Editing an antibody Fv against 4-carboxymuconolactone decarboxylase

The target was 4-carboxymuconolactone decarboxylase from an Acidimicrobiia bacterium.

Target sequence: MGYRKRAWGTVGSMTEPRQPDVLSRLPIPEEVRDDVMEMLRVGPSAVWGRPVLSRRERSLATIAMMTAIGNEFAIREHIIMGLDSFGLSREEICEVMIQAAIYAGFPAAMKAFEIAIDVFAERDAAD

Starting antibody: VH: QVQLVQSGPEVKKPGTSMKISCKASGFSFSAYSTQWVRQARGQRLEWIGWILNYFGITNYAQKFQERVTITRDMSTSTAYMELSSLRSEDTAVYYCAATDGYYDAMLYWGQGTLVTVSS VL: DIQMTQSPSSLSASVGDRVTITCRASQSVYGELNWYQQKPGRAPKLLIYAAKNLQSGVPSRFSGSGSGTDFTLTISSLQPEDFATYYCQQVAGHTLTFGQGTKLEIK

Folding the sequences together gives this model.
Amino acid sequence: MGYRKRAWGTVGSMTEPRQPDVLSRLPIPEEVRDDVMEMLRVGPSAVWGRPVLSRRERSLATIAMMTAIGNEFAIREHIIMGLDSFGLSREEICEVMIQAAIYAGFPAAMKAFEIAIDVFAERDAAD
Amino acid sequence: QVQLVQSGPEVKKPGTSMKISCKASGFSFSAYSTQWVRQARGQRLEWIGWILNYFGITNYAQKFQERVTITRDMSTSTAYMELSSLRSEDTAVYYCAATDGYYDAMLYWGQGTLVTVSS
Amino acid sequence: DIQMTQSPSSLSASVGDRVTITCRASQSVYGELNWYQQKPGRAPKLLIYAAKNLQSGVPSRFSGSGSGTDFTLTISSLQPEDFATYYCQQVAGHTLTFGQGTKLEIK
């Protein structure tokens, strides 16, 4: 979501009224809109609960994929969530980006490192 | 209104089975897991297992692995927990809860079902 | 299974007090720990998820902290409605084990 900077890790409490979905502007054909909106709204929850991979392992994989794709918002949000919710270390996050430098390219990895440095600095300043 | 409604209390003899229903309303059943927890009088909460409602995948505590079956019916938004070979130690209040997959946080709870196992 | 030990087992406190309840895991659970409140005869209620995130609708006097093996639930200024039993639960392992609970009573 580029328009409103919402963290993935704050995916909603079911006790609060939902704001109008900012995803309503997406170019989704009417025939599949309800199904696609349901997937976009709740899909991560269903997949992240699958047991063969731990949430830590899923977090590492997600950061790697977002780094390779180059989605800066998602890279940032998944670094935060990995640190705060899934017990990733800064070193583990950096290792994922080192891996991505080889298999997704150095420019993608350098962008991800820039984002990680900003997140780490924000955390150091908050102490 | 978000709600989980469980079936009523049961009195069972040792060696029999019991099956509790948990009907969800007011939220997207497919987006959540259903978890089952019990609490004997004066004891801690004890986790039994969960089902990922969307996929039908289950996970059981090892203690219950041989006796518990958790299922769901997507068309009625209802989860079920069956416990076989009942013993007096199985006397407890049984809860269902709806949880998200990110955190396994039990957001919505059923009212509880008392199951009494006695001869 | 990962064992969860809460301290204290019971606690008496006055309205307005700061209350601290701890939870220790037998091995690292990272940040995968949830806190619940249970009143007698009622189902538990989620307070804190993923160690430190306040559930919507829970008063801001509740807070959670910790990672790894040591976790804390804090009530900054105790209110009459806070007398209950509090449970931690780890969700990192295969079996999602609860602590034994901490009963909070009015002094």
């Amino acid at each position: 979501m580029g328009y409103r900077k919402r963290a993935w890790g704050t995916v909603g409490s079911m006790t609060e009224p939902r704001q109008p979905d900012v995803l309503s502007r997406l170019p989704i054909p009417e025939e599949v809109r309800d199904d696609v909106m349901e997937m976009l709204r709740v899909g991560p929850s269903a997949v992240w609960g699958r047991p063969v991979l731990s949430r830590r392992e899923r977090s590492l994989a997600t950061i790697a994929m977002m780094t390779a794709i180059g989605n800066e918002f998602a890279i940032r949000e998944h670094i935060i969530m990995g640190l705060d919710s899934f017990g990733l270390s800064r070193e583990e996050i950096c290792e994922v980006m080192i891996q991505a430098a080889i298999y997704a390219g150095f420019p993608a990895a350098m962008k991800a490192f820039e984002i990680a440095i900003d997140v780490f600095a924000e955390r150091d300043a908050a102490d | 209104q978000v709600q989980l409604v469980q079936s009523g209390p049961e009195v069972k003899k040792p060696g029999t089975s019991m099956k509790i229903s948990c009907k969800a309303s007011g939220f997207s059943f497919s987006a959540y897991s259903t978890q089952w927890v019990r609490q004997a009088r004066g004891q801690r909460l004890e986790w039994i297992g969960w089902i990922l409602n969307y996929f039908g995948i289950t996970n059981y505590a090892q203690k219950f692995q041989e006796r518990v079956t958790i299922t769901r019916d997507m068309s009625t938004s209802t989860a079920y927990m069956e416990l076989s070979s009942l013993r007096s130690e199985d006397t407890a209040v049984y809860y269902c809860a709806a949880t998200d997959g990110y955190y396994d946080a039990m957001l919505y709870w059923g009212q509880g079902t008392l199951v009494t196992v006695s001869s | 299974d990962i064992q969860m030990t809460q301290s204290p087992s019971s606690l008496s406190a006055s309205v307005g007090d700061r209350v601290t309840i701890t939870c220790r895991a037998s091995q690292s659970v990272y940040g995968e720990l949830n806190w619940y409140q249970q009143k007698p005869g009622r189902a538990p209620k989620l307070l804190i998820y993923a160690a430190k995130n306040l559930q919507s609708g829970v008063p801001s006097r509740f807070s959670g902290s910790g990672s790894g093996t040591d976790f804390t639930l804090t009530i900054s200024s105790l209110q009459p409605e806070d007398f209950a039993t509090y449970y931690c639960q780890q969700v990192a392992g295969h079996t999602l084990t609860f602590g034994q609970g901490t009963k909070l009573e009015i002094k």

Every structure and outcome here came from computational prediction, and none was measured in an assay.

We began with heavy-chain Tyr103→Phe and Leu107→Tyr, both in CDR-H3, numbering each chain sequentially. Tyr103 had rested against target Ser85 and Phe86, while Leu107 had no steady contact. In the prediction, the pair seemed to help binding, and this mutant became the running best. The antibody shifted, Phe103 kept only target Phe86, and Tyr107 found no lasting partner. Shedding a hydroxyl may have suited an aromatic neighbour, but neither edit could be credited separately.

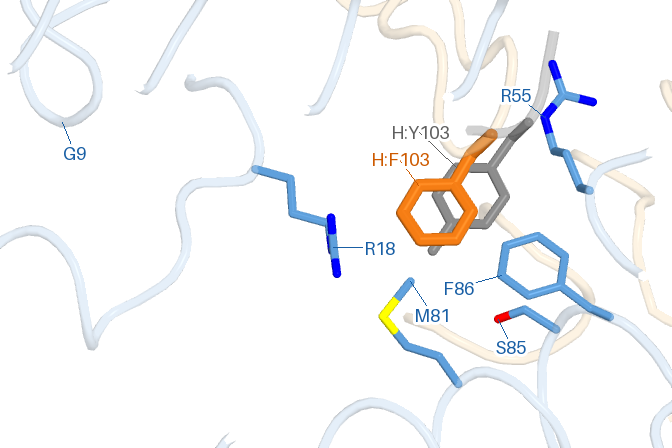
Heavy-chain Tyr103→Phe is shown near target Ser85 and Phe86, with the old side chain gray, the new one orange and the target's residues blue. The close-ups each come from a single predicted structure, whose polar contacts are dashed; only those that persist from model to model count as bonds in the text.

The next mutant combined heavy-chain Ser30→Ala in CDR-H1 with light-chain Gly31→Leu in CDR-L1. The serine had grazed target Glu38 and Val42, and the glycine target Ser85 and Gly87. It was predicted to bind more avidly than the running best, and both edits were kept. In a shifted pose, the alanine settled against target Val42 and the leucine against target Asp84, Ser85 and Gly87. Fuller packing probably outweighed losing the salt bridge from light-chain Lys52 to target Asp84.

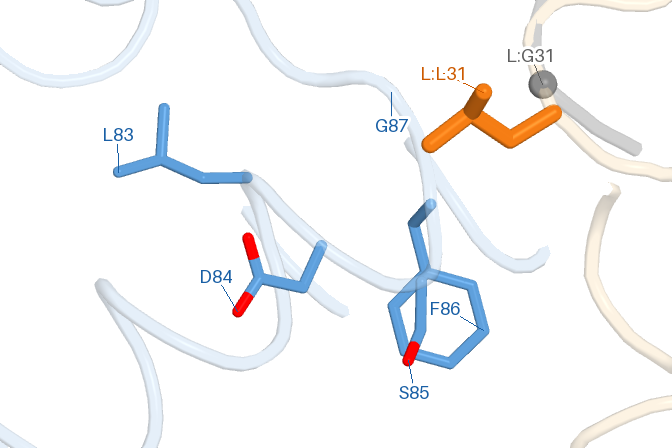
Light-chain Gly31→Leu is shown beside target Asp84, Ser85 and Gly87.

Then came light-chain Tyr49→Glu, in the framework, where the tyrosine had hydrogen-bonded to the backbone of target Arg6. Taken alone, this edit was expected to make binding less tight, and it was dropped. The glutamate formed a salt bridge with target Arg18, but light-chain Glu32 lost its bridge to target Arg55. The new charge pair apparently did not repay what had been given up.

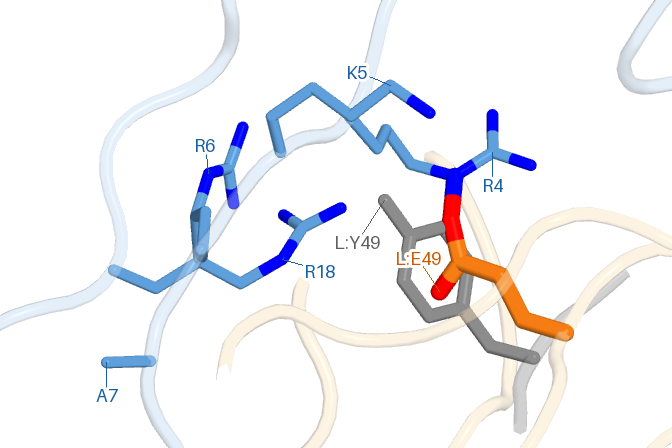
Light-chain Tyr49→Glu is shown with target Arg6 and Arg18.

In CDR-H2, heavy-chain Tyr54→Met and Phe55→Asp arrived together. Tyr54 had lain against target Val42 and Ala46, and Phe55 against target Ala46 and Arg50. The modelled grip was looser than before, so the running best stood. As the antibody moved, Met54 made no steady contact, and Asp55 traded packing for a salt bridge to target Arg50. Uncovering the nonpolar face of the target helix was a likely cost.

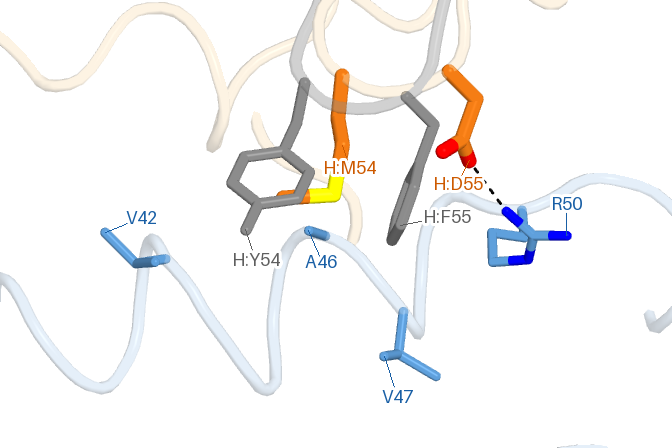
Heavy-chain Tyr54→Met and Phe55→Asp are shown with target Val42, Ala46 and Arg50.

Another mutant paired heavy-chain Phe55→Glu with light-chain Gln55→Met in CDR-L2. The phenylalanine had covered target Ala46 and Arg50, and the glutamine had skimmed target Trp8 through Val11. The computed interface was plausibly less stable, and neither edit stayed. The glutamate kept both partners and added a salt bridge to target Arg50, while the methionine met target Arg18. But the pose changed, and heavy-chain Ala30 and Tyr54 came off target Val42 and Ala46, respectively. Again, charge seemed a poor exchange for packing, though either edit could have been responsible.

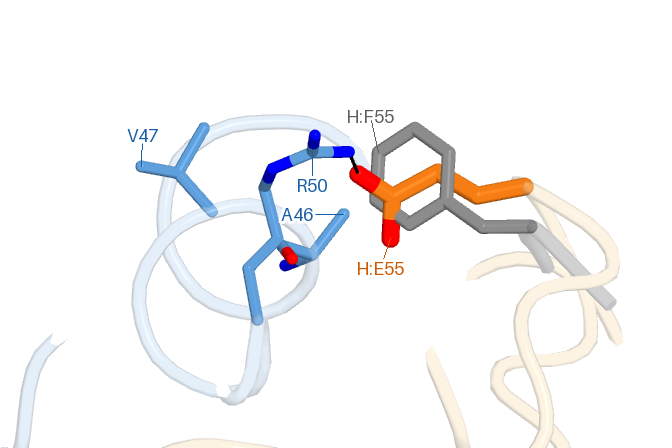
Heavy-chain Phe55→Glu is shown with target Ala46, Val47 and Arg50.

Light-chain Val91→Tyr changed a CDR-L3 residue that had only brushed target Arg55. Our calculations indicated that it favored complex formation, and it was carried forward. The tyrosine touched Arg55 just as lightly. Elsewhere, heavy-chain Gly101 gained a backbone hydrogen bond with target Gly49, and light-chain His94 engaged target Gly49 and Arg50, although light-chain Glu32 lost its salt bridge. The larger side chain may have acted indirectly, by bracing the neighbouring loops.

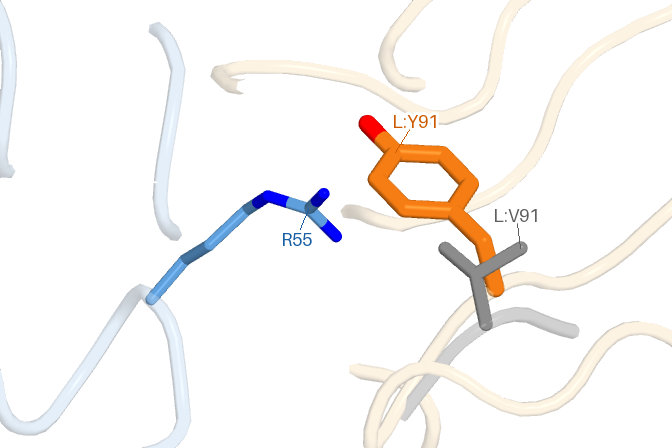
Light-chain Val91→Tyr is shown beside target Arg55.

Heavy-chain Phe55→Leu replaced the ring lying on target Ala46 and Arg50. It seemed not to matter for predicted binding, so phenylalanine remained. Leucine held the same partners, although heavy-chain Tyr54 and Ile57 lost some packing. This suggested that nonpolar bulk sufficed here, whether aromatic or not.

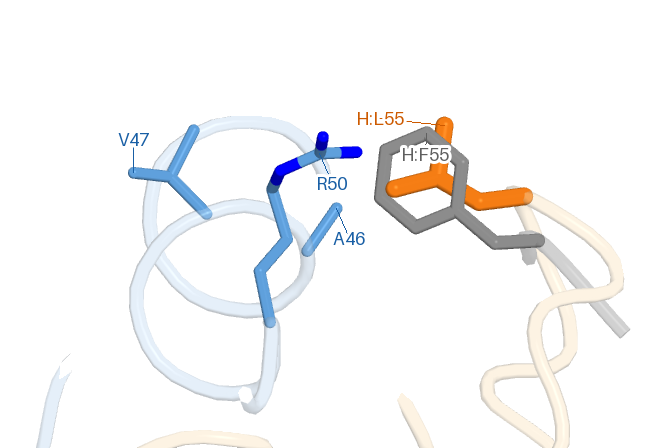
Heavy-chain Phe55→Leu is shown with target Ala46, Val47 and Arg50.

Light-chain Tyr91→Ala removed the ring at the fringe of target Arg55. This mutant was expected to bind less avidly than the running best, and it was set aside. The alanine's backbone hydrogen-bonded to Arg55 and the light-chain Glu32 salt bridge returned, but the antibody shifted and heavy-chain Gly101 lost its bond to target Gly49. With tyrosine ahead of both valine and alanine, supporting bulk looked more useful here than direct bonding.

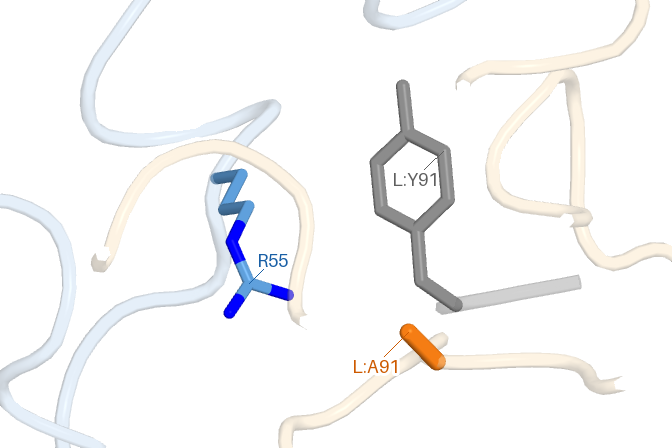
Light-chain Tyr91→Ala is shown beside target Arg55.

Also in CDR-L3 came light-chain His94→Phe. The histidine had nestled against target Gly49, Pro51 and Arg55 and hydrogen-bonded to the backbones of target Arg50 and Leu53. Taken alone, the edit was predicted to make binding less tight, and histidine stayed. In an altered pose, phenylalanine lay along target Pro51 through Ser54. Its ring has no nitrogen to make those hydrogen bonds, which probably explained the loss.

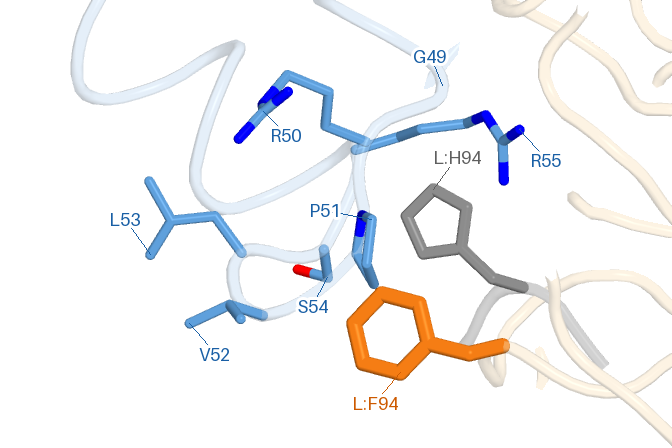
Light-chain His94→Phe is shown with target Gly49 through Arg55.

Heavy-chain Leu52→His and Tyr102→Leu were tried together. Leu52, in CDR-H2, had contacted target Ala46, Gly49 and Arg50. Tyr102, in CDR-H3, had sat among target Pro20, Pro44, Ser45, Trp48 and Met81, its backbone bonded to target Arg55. The predicted grip was far looser than before, and the mutant was discarded. The antibody could not be placed reliably, leaving no new contacts to interpret. Losing a well-surrounded ring, adding polarity at a packed site, or both might have done the damage.

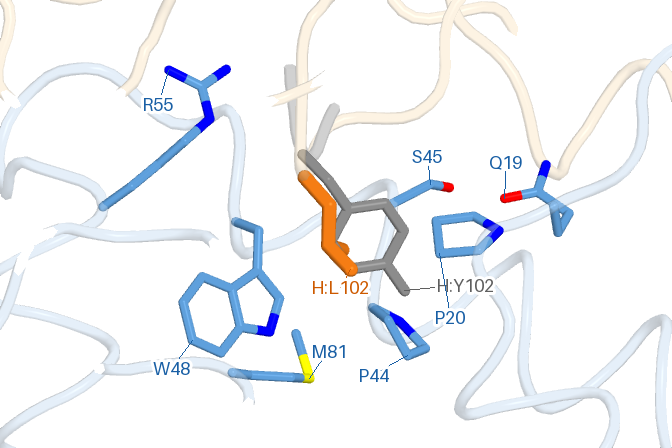
Heavy-chain Tyr102→Leu is shown with target Pro44, Ser45, Trp48 and Met81.

Heavy-chain Ile57→Thr altered a CDR-H2 residue that had leaned on target Arg50 and Pro51. The modelled interface was plausibly as stable as before, and isoleucine was retained. Threonine scarcely reached either partner, while light-chain His94 gained a hydrogen bond to the backbone of target Gly49. Perhaps that compensated, or perhaps this packing had contributed little.

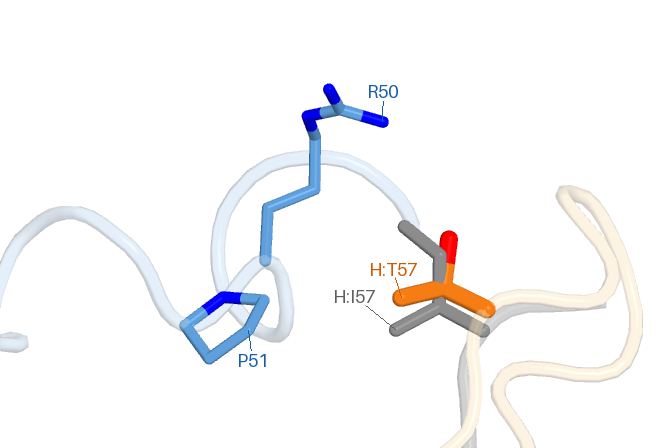
Heavy-chain Ile57→Thr is shown with target Arg50 and Pro51.

Next were light-chain Tyr49→Pro, in the framework, and Leu54→Met, in CDR-L2. Neither old residue had a persistent target contact in the running best. Our calculations indicated that the pair disfavored complex formation, and both were dropped. The new residues had no such contact either, but the antibody moved, and heavy-chain Val2 and Tyr32 left target Thr15 and Pro17. Proline might have distorted the framework strand, though the contacts did not establish a cause.

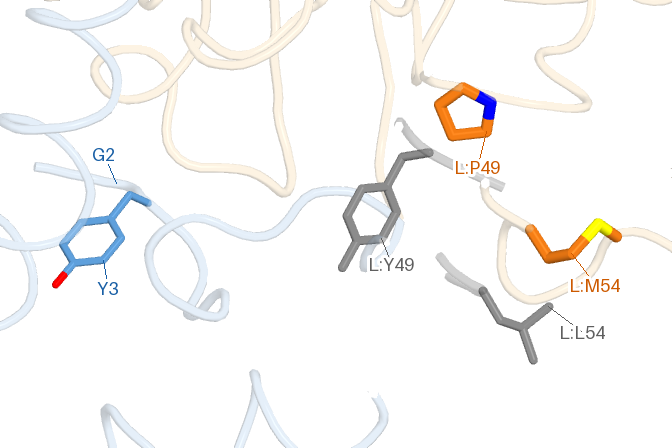
Light-chain Tyr49→Pro and Leu54→Met are shown with target Gly2 and Tyr3.

Light-chain Gly93→Asn added a side chain at a CDR-L3 position with no steady target partner. It seemed to help binding in the model, and it joined the running best. Asparagine only grazed target Ser54. As the pose adjusted, heavy-chain Tyr102 gained a hydrogen bond to the backbone of target Ser45 and left target Met81. Replacing a flexible glycine may have steadied the loop, since direct contact explained little.

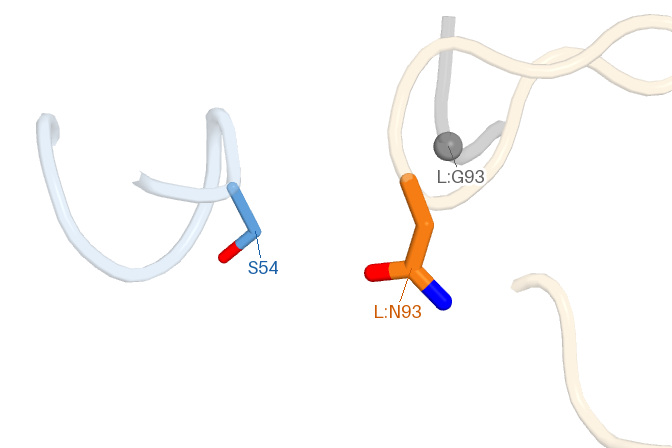
Light-chain Gly93→Asn is shown beside target Ser54.

Heavy-chain Phe55→Pro brought us back to the ring over target Ala46 and Arg50. This mutant was predicted to bind less avidly than the running best and was not kept. Proline hardly reached Arg50, the pose shifted, and heavy-chain Leu52 and Tyr54 both lost target Ala46. Unlike leucine, proline probably lacked the reach to cover this patch, and it may have bent the loop.

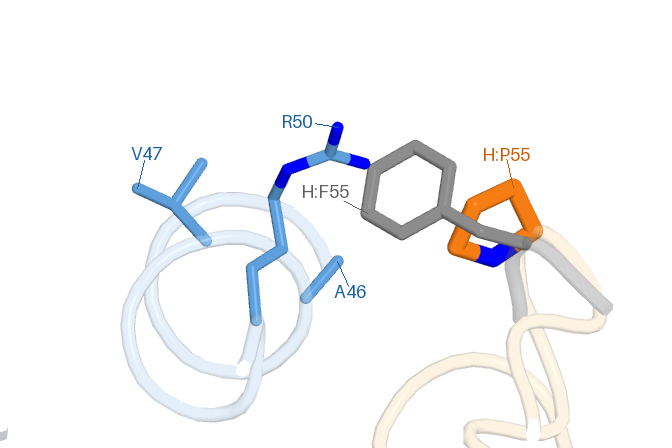
Heavy-chain Phe55→Pro is shown with target Ala46, Val47 and Arg50.

Heavy-chain Gly101→Lys changed a CDR-H3 residue whose backbone had hydrogen-bonded to target Ser45, Gly49 and Arg55. Taken alone, it was expected to make binding far less tight, and glycine stayed. Lysine pressed against target Pro44 and Ser45 and kept only the bond to Arg55, while the antibody shifted and CDR-H2 lost packing. A long side chain apparently left the loop no room to sit close.

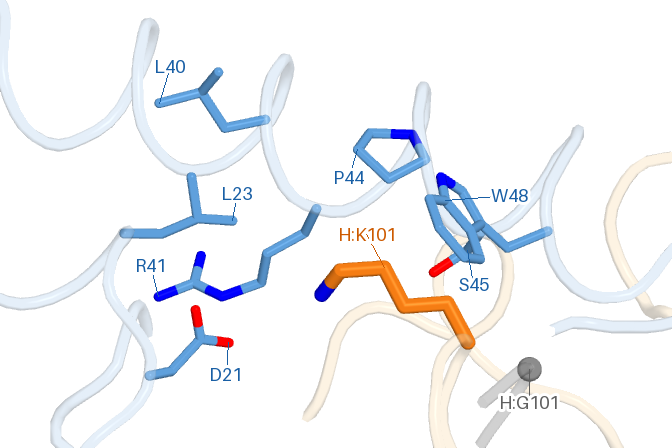
Heavy-chain Gly101→Lys is shown with target Pro44, Ser45 and Trp48.

The overall best design therefore carried heavy-chain Ser30→Ala, Tyr103→Phe and Leu107→Tyr with light-chain Gly31→Leu, Val91→Tyr and Gly93→Asn. Its predicted binding was far better than the starting antibody's, and its interface was modelled with confidence.

Final antibody: VH: QVQLVQSGPEVKKPGTSMKISCKASGFSFAAYSTQWVRQARGQRLEWIGWILNYFGITNYAQKFQERVTITRDMSTSTAYMELSSLRSEDTAVYYCAATDGYFDAMYYWGQGTLVTVSS VL: DIQMTQSPSSLSASVGDRVTITCRASQSVYLELNWYQQKPGRAPKLLIYAAKNLQSGVPSRFSGSGSGTDFTLTISSLQPEDFATYYCQQYANHTLTFGQGTKLEIK

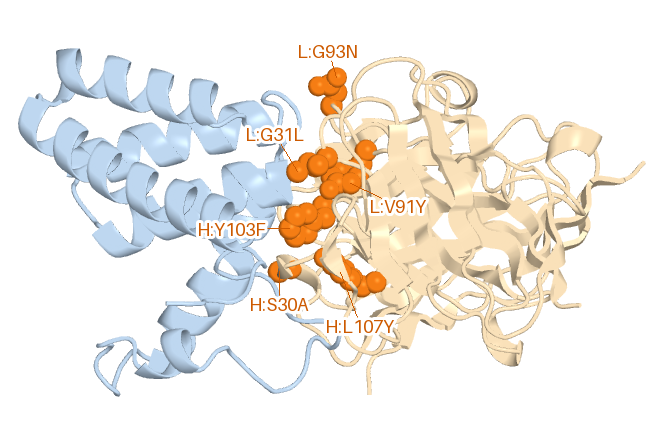
The whole final complex is shown with the target pale blue, the antibody pale orange and the side chains that differ from the start as orange spheres.

So what did this target want from a binder? The predictions favored a close fit along target Val42 through Arg55. In the heavy chain, that meant glycine at 101 for backbone hydrogen bonds, probably a large ring at 102, and nonpolar bulk in CDR-H2, with phenylalanine or leucine at 55. Heavy-chain Asp104, never edited, supplied a salt bridge to target Arg55. In the light chain, they favored a hydrogen-bonding histidine at 94, supported by tyrosine at 91 and asparagine at 93. Added packing from heavy-chain Ala30 and light-chain Leu31 was favored as a pair.

The predictions argued against crowding heavy-chain position 101, placing proline at heavy-chain 55, or shrinking light-chain 91. They also disfavored every mutant that exchanged an aromatic ring for an acid, even though each gained a salt bridge to a target arginine.